The starting design is a 118-residue nanobody that sits against a short helix and the neighbouring loops of its target, UPF0310 protein H0W62_07230. All structures and binding effects described here are computed, not measured.

Target: MAKYFLICASRDHVLKGVTGGFAQAGHGRKDLISKPSKGDWLVFYSSKDKFENGIPLQKFTALGQVVDEEPYQPNTRDNFKPYRRNVKFKNSQEVEIRPLLARLTFIKNKKEWGFYFISGFREIAKEDFDIIKNAMK

Starting binder: EVQLVESGGGLVQPGGSLTLSCAASGFTFSNYVMAWYRQAPGKKRELVAAYNEIGRTFYMDSVKGRFTISRDNAKNSVYLQMNSLRAEDTAVYYCARWDDTNSDYDSWGQGTLVTVSS

Structure prediction before any mutation:
């Protein structure tokens, strides 16, 4: 059975990944991005539009399926060598999270909903993924 | 065995300051979101502040600008600096380890009482 994961990143970083066909988590941590298997689903939440000096966005911004078996590091010149997965991104529309809050089961305290995104990477239930995916159609 | 030991509570006048400390053992501390929550008598517990594994923080609105959570992975400790204390900050404060899988705390200490009274 496929698993479903939520990744938090600013919209500009999500869009770089969509353009490049990749995902990363937790500033490129291997242990996090290794958890999804080939065929598992990723959905991206963006609290802000840009990593630096961004303004609030609070939208789900992309979704896709993992298509590789193992994480890899990109070939770069600098010291930043994030671990990534190759992802087949699906056509989708961005959707605001606030109308969905009451339905998402991993957000158990709706008054403190923002806290449930502090870890930046988590497994979510199929029910929650389906709610988000259907809203992003 | 996961152990969390809070300290630093006490009686303080409005406008005063306190620093709460939490010493952790029994797990790989640096991998977990650590949080402070509080509970006043007859009230629901509420999240005060949290610090994730890579330096992101969360604060409840009423404490933003007054409280600062910090973390020292070398000492397996998390702290809460509380400034400009108000009577509504009176509560038992708990240090907790967050469990994303269950969306709940899975380990916490015995708590430390903070009383803000003139």
């Amino acid at each position: 059975m496929a698993k479903y994961f939520l990744i938090c990143a600013s919209r500009d970083h999500v869009l770089k990944g969509v353009t490049g066909g990749f995902a990363q988590a937790g500033h490129g941590r291997k242990d996090l991005i290794s958890k999804p298997s080939k065929g598992d689903w990723l959905v991206f939440y963006s609290s802000k539009d840009k990593f630096e000096n961004g303004i609030p966005l609070q939208k789900f911004t992309a979704l896709g399926q993992v298509v590789d078996e193992e994480p890899y590091q990109p070939n770069t010149r600098d010291n930043f060598k994030p671990y990534r997965r190759n992802v087949k991104f699906k056509n989708s529309q961005e959707v605001e999270i606030r109308p969905l809050l009451a339905r998402l089961t991993f957000i158990k305290n709706k008054k403190e909903w923002g806290f449930y995104f502090i870890s930046g990477f988590r497994e979510i239930a199929k029910e929650d993924f389906d709610i988000i995916k259907n809203a992003m159609k | 065995e996961v152990q969390l030991v809070e300290s630093g509570g006490g009686l303080v006048q409005p406008g005063g300051s306190l620093t709460l400390s939490c010493a952790a053992s029994g797990f790989t501390f640096s991998n977990y979101v650590m949080a402070w929550y509080r509970q006043a008598p007859g009230k629901k517990r509420e999240l005060v502040a949290a610090y994730n594994e890579i330096g992101r923080t969360f604060y409840m609105d009423s404490v933003k600008g007054r409280f600062t959570i910090s973390r020292d992975n070398a000492k397996n400790s998390v702290y809460l600096q509380m400034n400009s204390l108000r009577a509504e900050d009176t509560a038992v404060y708990y240090c907790a380890r967050w469990d994303d899988t269950n969306s709940d705390y899975d380990s916490w200490g015995q708590g430390t009482l903070v009383t803000v009274s003139s």

Residues are numbered sequentially along each chain, not by an antibody scheme. The binder's Leu47 (framework), Ala50 and Phe58 (CDR2), and Trp98 (CDR3) gather around Phe115 on the target helix. Binder Val33 (CDR1) and Asn52 (CDR2) meet Ile118 in the target loop that follows. Elsewhere, binder Glu53 and Asp100 form salt bridges with target Arg29 and Arg122, respectively.

The binder bearing Phe58→Ile + Trp98→Met is predicted to stick to the target worse than the starting design. The original rings lie against target Gly114, Phe115 and Tyr116, and the mutant cannot be placed reliably. Aliphatic side chains may match this aromatic patch less well.

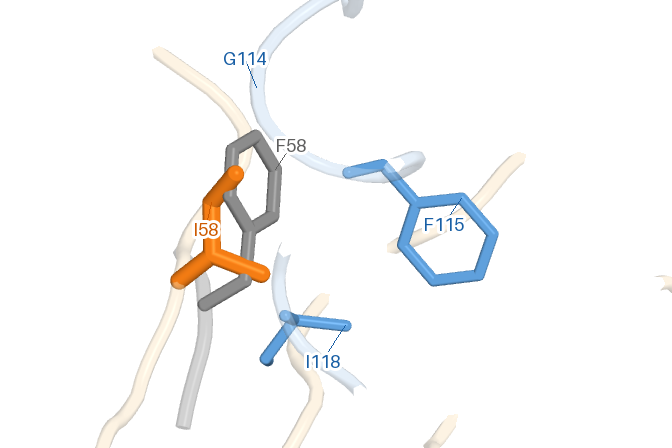
Binder Phe58→Ile is shown with the old side chain gray, the new one orange, and target Gly114, Phe115 and Ile118 blue. Dashes in these pictures mark polar contacts in a single prediction; the text counts only contacts that most of the models share.

Adding Ile54→Lys + Asp100→Pro should make binding far weaker. No dependable pose emerges. In CDR2, lysine puts a charge where isoleucine rests on target Gly26 and His27. In CDR3, proline removes the salt bridge and may distort the backbone that hydrogen-bonds to target Arg122.

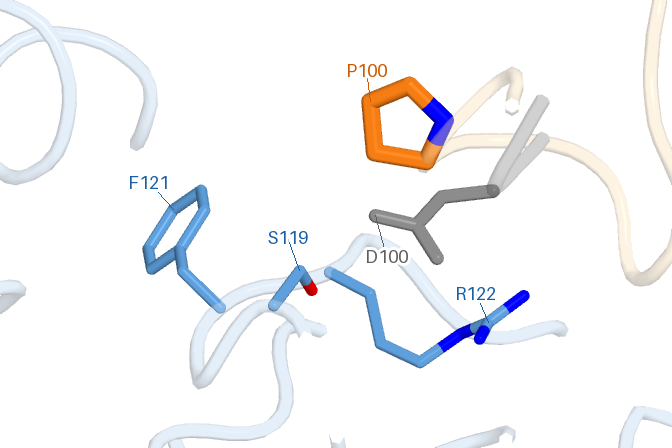
Binder Asp100→Pro appears beside target Ser119, Phe121 and Arg122.

The Ile54→Tyr + Asp100→Thr change is predicted to help binding. Tyrosine still meets target Gly26 and His27 and also reaches Arg29. Threonine gives up the salt bridge but preserves the hydrogen bonds to target Ser119 and Arg122. Either substitution could be responsible, and both enter the running best.

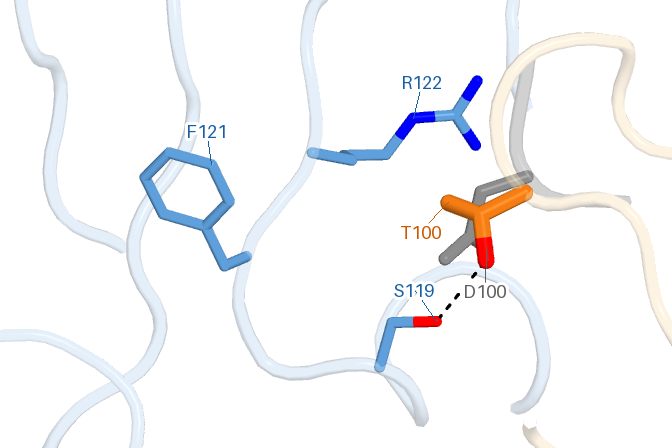
Binder Asp100→Thr appears beside target Ser119, Phe121 and Arg122.

The Asn52→Ser mutant, modelled with the target, is seemingly a stronger binder and becomes the running best. Serine keeps the hydrogen bond to the backbone of target Ile118. Its shorter side chain may let CDR2 settle closer: binder Glu53 and Tyr54 now rest on target Ser119, although some contacts go, including binder Thr100's hydrogen bond to that residue.

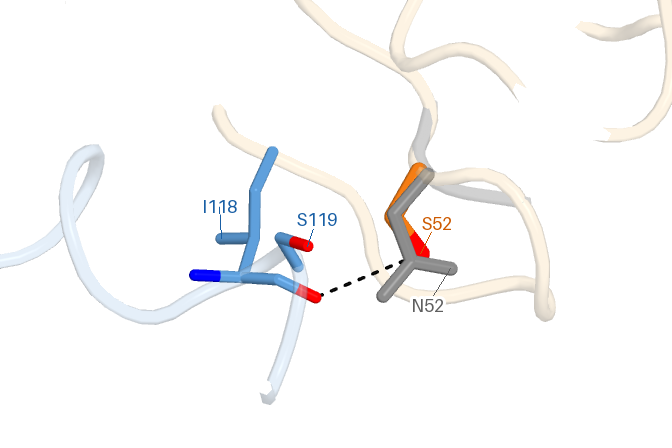
Binder Asn52→Ser is drawn with target Ile118 and Ser119.

With Val33→Tyr, the binder is expected to hold the target far less well than the running best. Valine sits against target Ser119, whereas the mutant has no well-defined placement. There is probably no room here for a phenol ring.

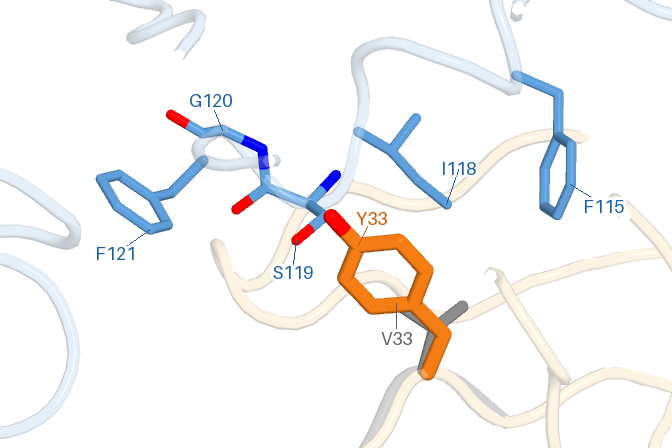
Binder Val33→Tyr is laid onto the earlier pose, near target Phe115, Ile118 and Ser119.

Introducing Ala50→Thr + Ser52→Glu should weaken binding greatly. The small original residues touch target Phe115 and Ile118, respectively. The mutant's pose is uncertain, but extra bulk and a charge plausibly fit poorly against these hydrophobic groups.

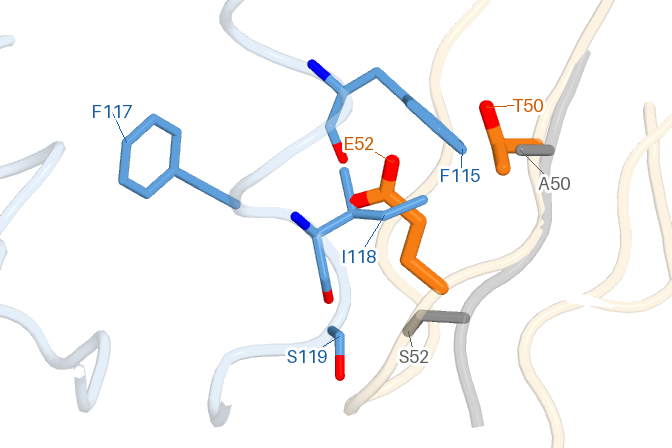
Binder Ala50→Thr + Ser52→Glu is overlaid on the earlier pose, with target Phe115 and Ile118.

The Tyr54→Ile + Thr101→Arg change helps predicted binding greatly, and both substitutions are carried forward. The restored isoleucine trades tyrosine's hydrogen bonds to the target backbone at Ser119 and Gly120 for one from its own backbone to target His27. In CDR3, Thr101 only grazes target Arg122, whereas Arg101 hydrogen-bonds to it through the binder backbone. These bonds may outweigh the new arginine's proximity to the like-charged target Lys35, though the substitutions' contributions cannot be separated.

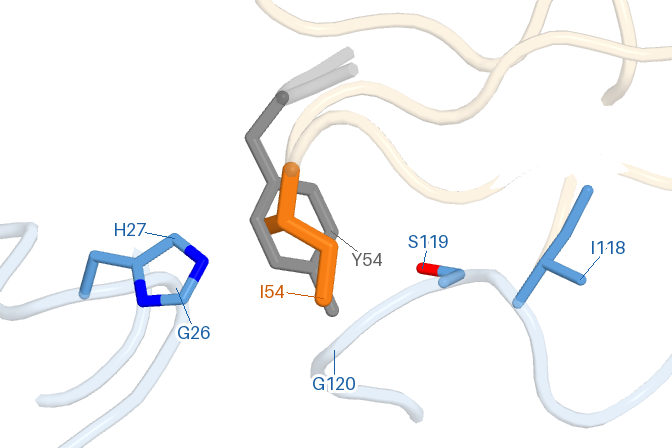
Binder Tyr54→Ile is shown among target Gly26, His27, Ser119 and Gly120.

Modelled in complex, the Ala50→Ile mutant appears to be a far weaker binder. Alanine's methyl group meets target Phe115, and with isoleucine no trustworthy pose is found. The branched side chain probably takes up space that the target ring needs.

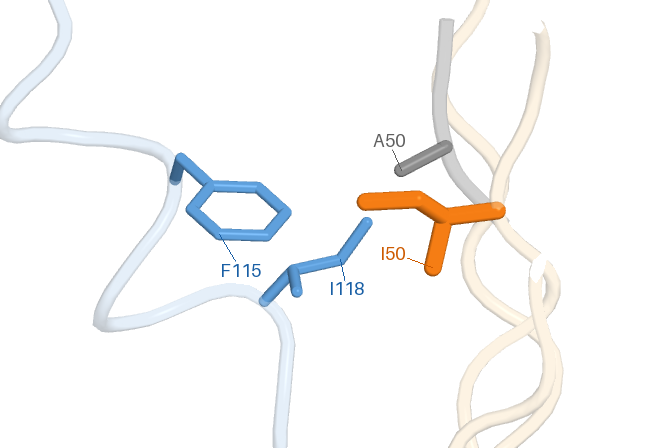
Binder Ala50→Ile appears with target Phe115 and Ile118.

The binder bearing Thr100→Trp is predicted to stick less well than the running best. Tryptophan extends beyond target Arg122 to Phe115, Tyr116 and Ser119, but the backbone hydrogen bond to Arg122 disappears, and binder Ile54 loses target His27. Accommodating the ring may shift the binder, so covering more surface locally need not pay.

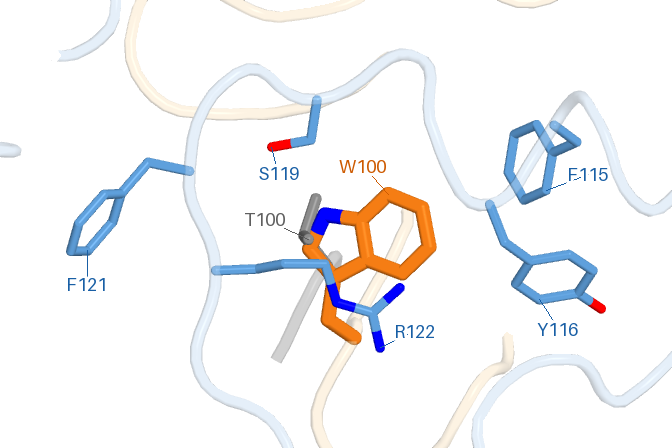
Binder Thr100→Trp is drawn with target Phe115, Tyr116, Ser119 and Arg122.

Adding Ile54→Asn + Arg56→Tyr to CDR2 should make binding much weaker. Asparagine hydrogen-bonds to target Arg29 and Ser119, and tyrosine to target His27. However, the old residues' packing on target Gly26, His27, Gly120 and Ile118 is lost, as are the bonds from binder Ser52 and Glu53 to the target backbone. The new polar contacts seem a poor exchange.

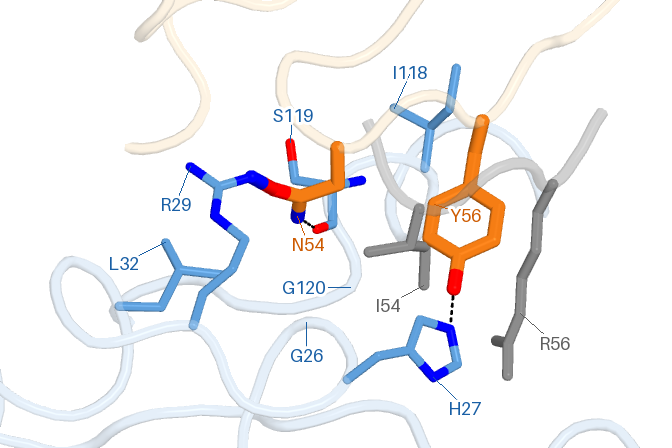
Binder Ile54→Asn + Arg56→Tyr is shown with target His27, Arg29, Ile118 and Ser119.

The Thr57→Met + Phe58→Leu change is computed to hurt binding severely. In CDR2, Thr57 only brushes target Ile118, and methionine finds no lasting contact. Phe58 spans target Glu112, Phe115 and Ile118, while leucine reaches only Phe115, making the lost ring the likelier cause.

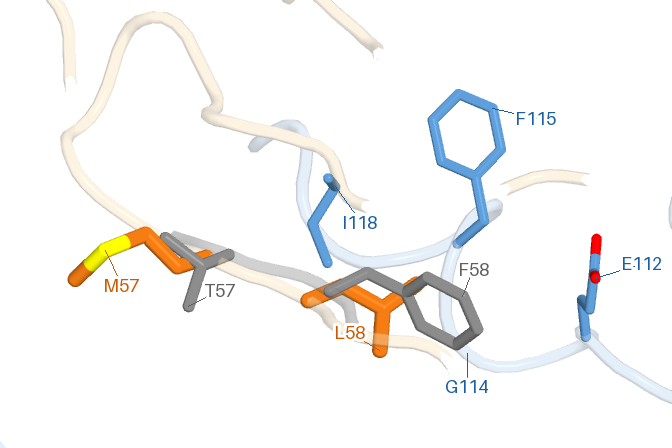
Binder Thr57→Met + Phe58→Leu appears beside target Glu112, Phe115 and Ile118.

The modelled Arg56→Phe + Arg101→Tyr mutant is seemingly a weaker binder. Phenylalanine maintains contact with target Ile118, but tyrosine does not engage the target steadily. Losing the backbone bond to target Arg122, along with binder Ser103's bond to target Phe106, may cost more than relieving the charge repulsion saves.

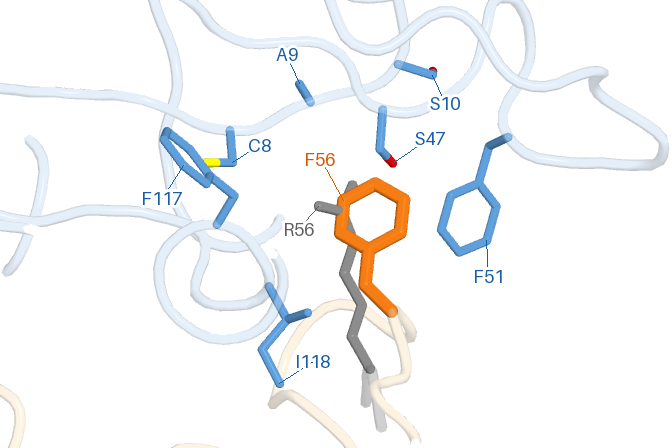
Binder Arg56→Phe is drawn with target Cys8, Phe117 and Ile118.

Carrying Val33→Asp + Thr100→Tyr, the binder is expected to stick far worse than the running best. Its position becomes unclear. Aspartate may bury a charge where valine touches target Phe115 and Ser119, and tyrosine may crowd the site beside target Arg122.

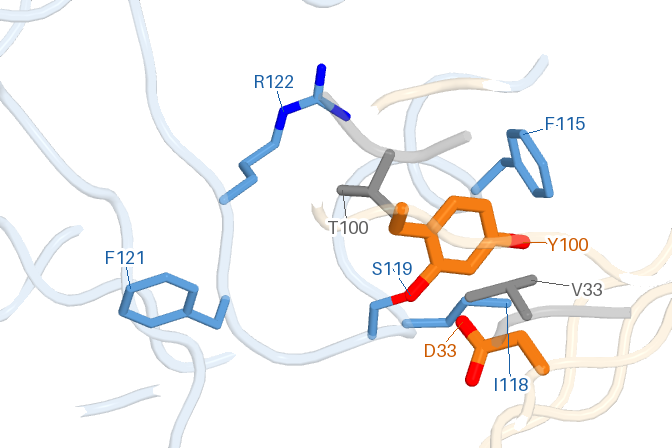
Binder Val33→Asp + Thr100→Tyr is shown with target Phe115, Ser119 and Arg122.

Putting Glu53→Val into CDR2 should make binding far weaker. Glutamate hydrogen-bonds to target Ser119 and the backbone of Gly120. Valine's side chain can do neither and merely skims target Arg29, while binder Ile54 loses target His27. The carboxylate therefore seems to anchor this loop.

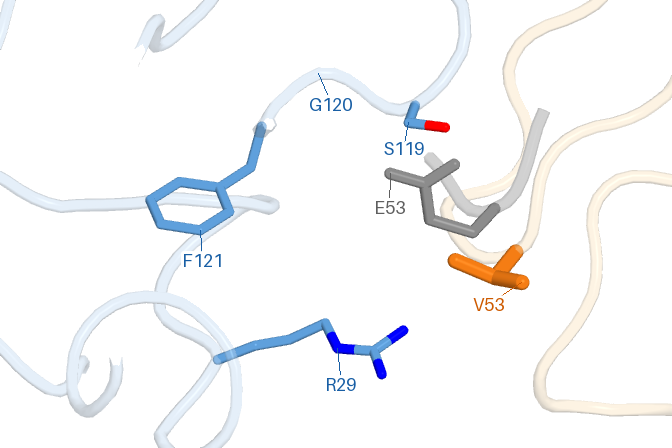
Binder Glu53→Val appears among target Arg29, Ser119 and Gly120.

The Val33→Lys + Ser52→Leu change sharply reduces predicted binding and leaves no convincing pose. Lysine brings length and charge toward target Phe115, while leucine cannot reproduce serine's hydrogen bond to target Ile118. Either could overfill its site.

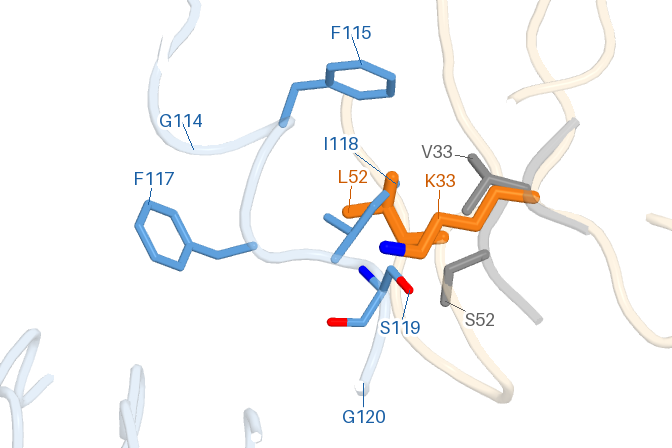
Binder Val33→Lys + Ser52→Leu is laid onto the earlier pose, beside target Phe115, Ile118 and Ser119.

In the modelled complex, the Asn31→Ile + Tyr105→Met mutant looks like a weaker binder. In CDR1, isoleucine replaces a hydrogen bond to target Arg29 with packing against target Asp31, probably a poor partner for a hydrocarbon. Binder Ile54 also loses target His27, although binder Asp104 gains a salt bridge to target Lys108. Position 105 in CDR3 scarcely reaches target Phe115 in either form.

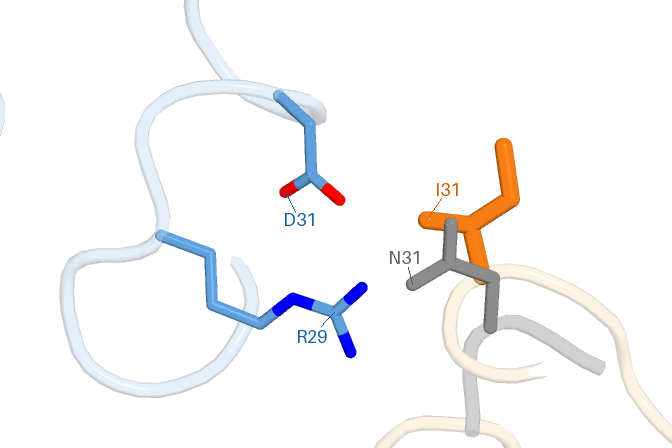
Binder Asn31→Ile is drawn with target Arg29 and Asp31.

The binder bearing Phe58→Ala + Asn102→Thr is predicted to stick far worse than the running best. In CDR3, threonine retains the backbone hydrogen bond to target Lys108. Alanine still touches target Phe115 and Ile118 but not Glu112, and binder Trp98 loses target Phe115, suggesting that the aromatic cluster loosens.

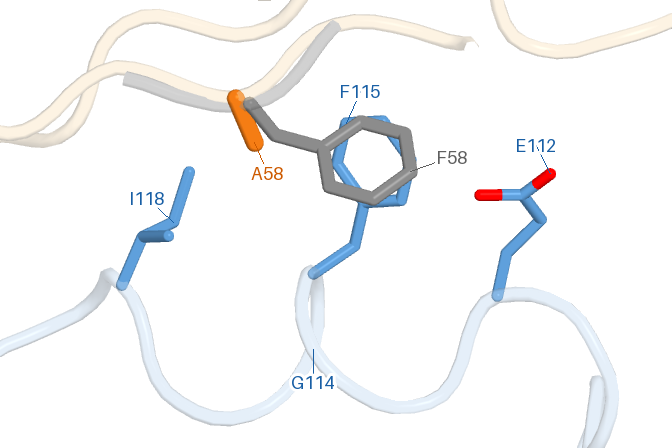
Binder Phe58→Ala appears beside target Glu112, Phe115 and Ile118.

Adding Ser52→Tyr + Arg56→Phe should make binding much weaker. Both original residues contact target Ile118, and the mutant's placement is unresolved. Because Phe56 keeps that contact in an earlier mutant, crowding by Tyr52 is the more plausible cause.

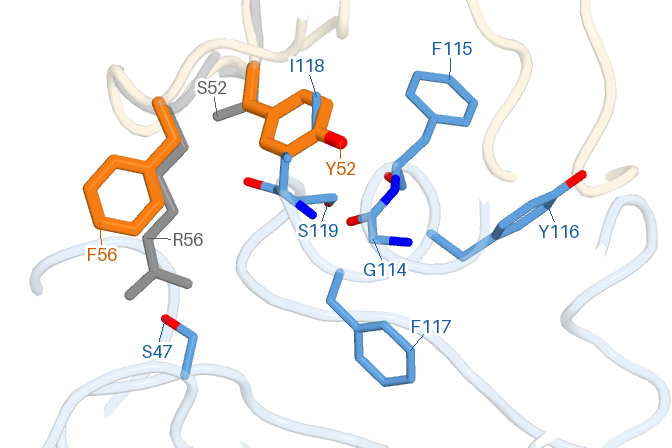
Binder Ser52→Tyr + Arg56→Phe is overlaid on the earlier pose, with target Phe115, Phe117 and Ile118.

The best design overall carries Asn52→Ser + Asp100→Thr + Thr101→Arg, with position 54 back at isoleucine. It is predicted to bind far better than the start, and its interface is modelled with confidence.

Best design: EVQLVESGGGLVQPGGSLTLSCAASGFTFSNYVMAWYRQAPGKKRELVAAYSEIGRTFYMDSVKGRFTISRDNAKNSVYLQMNSLRAEDTAVYYCARWDTRNSDYDSWGQGTLVTVSS

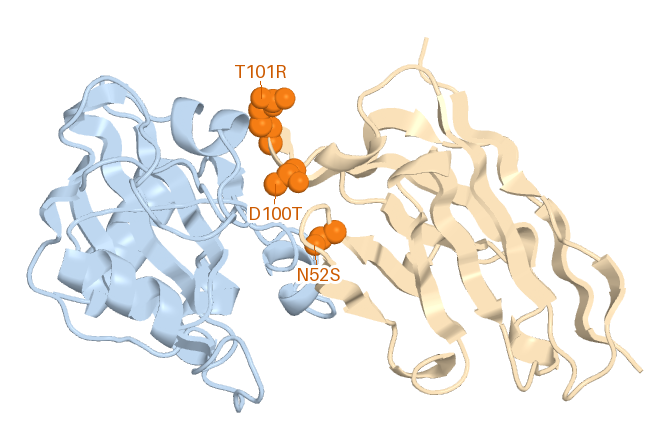
The whole complex shows the target in pale blue and the binder in pale orange, with binder Ser52, Thr100 and Arg101 as orange spheres.

Against this target, the predictions favor a close hydrophobic fit around its Phe115 and Ile118. The binder supplies this with aromatic Phe58 and Trp98, supported by Leu47, and with compact residues at 33, 50 and 52: valine, alanine and a hydrogen-bonding serine. Every mutant that enlarges one of those small residues or removes one of those rings fares worse, though most carry a second substitution.

Around this core, the predictions favor binder Glu53 bonding to target Ser119 and Gly120, and a hydrophobic residue at binder position 54 against target Gly26 and His27. More tentatively, they favor polar Asn31 facing target Arg29, and Thr100 with Arg101 presenting the CDR3 backbone to target Arg122. They disfavor bulk or charge at the tight central positions, large rings at binder position 100, and new contacts gained at the expense of the hydrogen bonds that appear to hold the loops in place.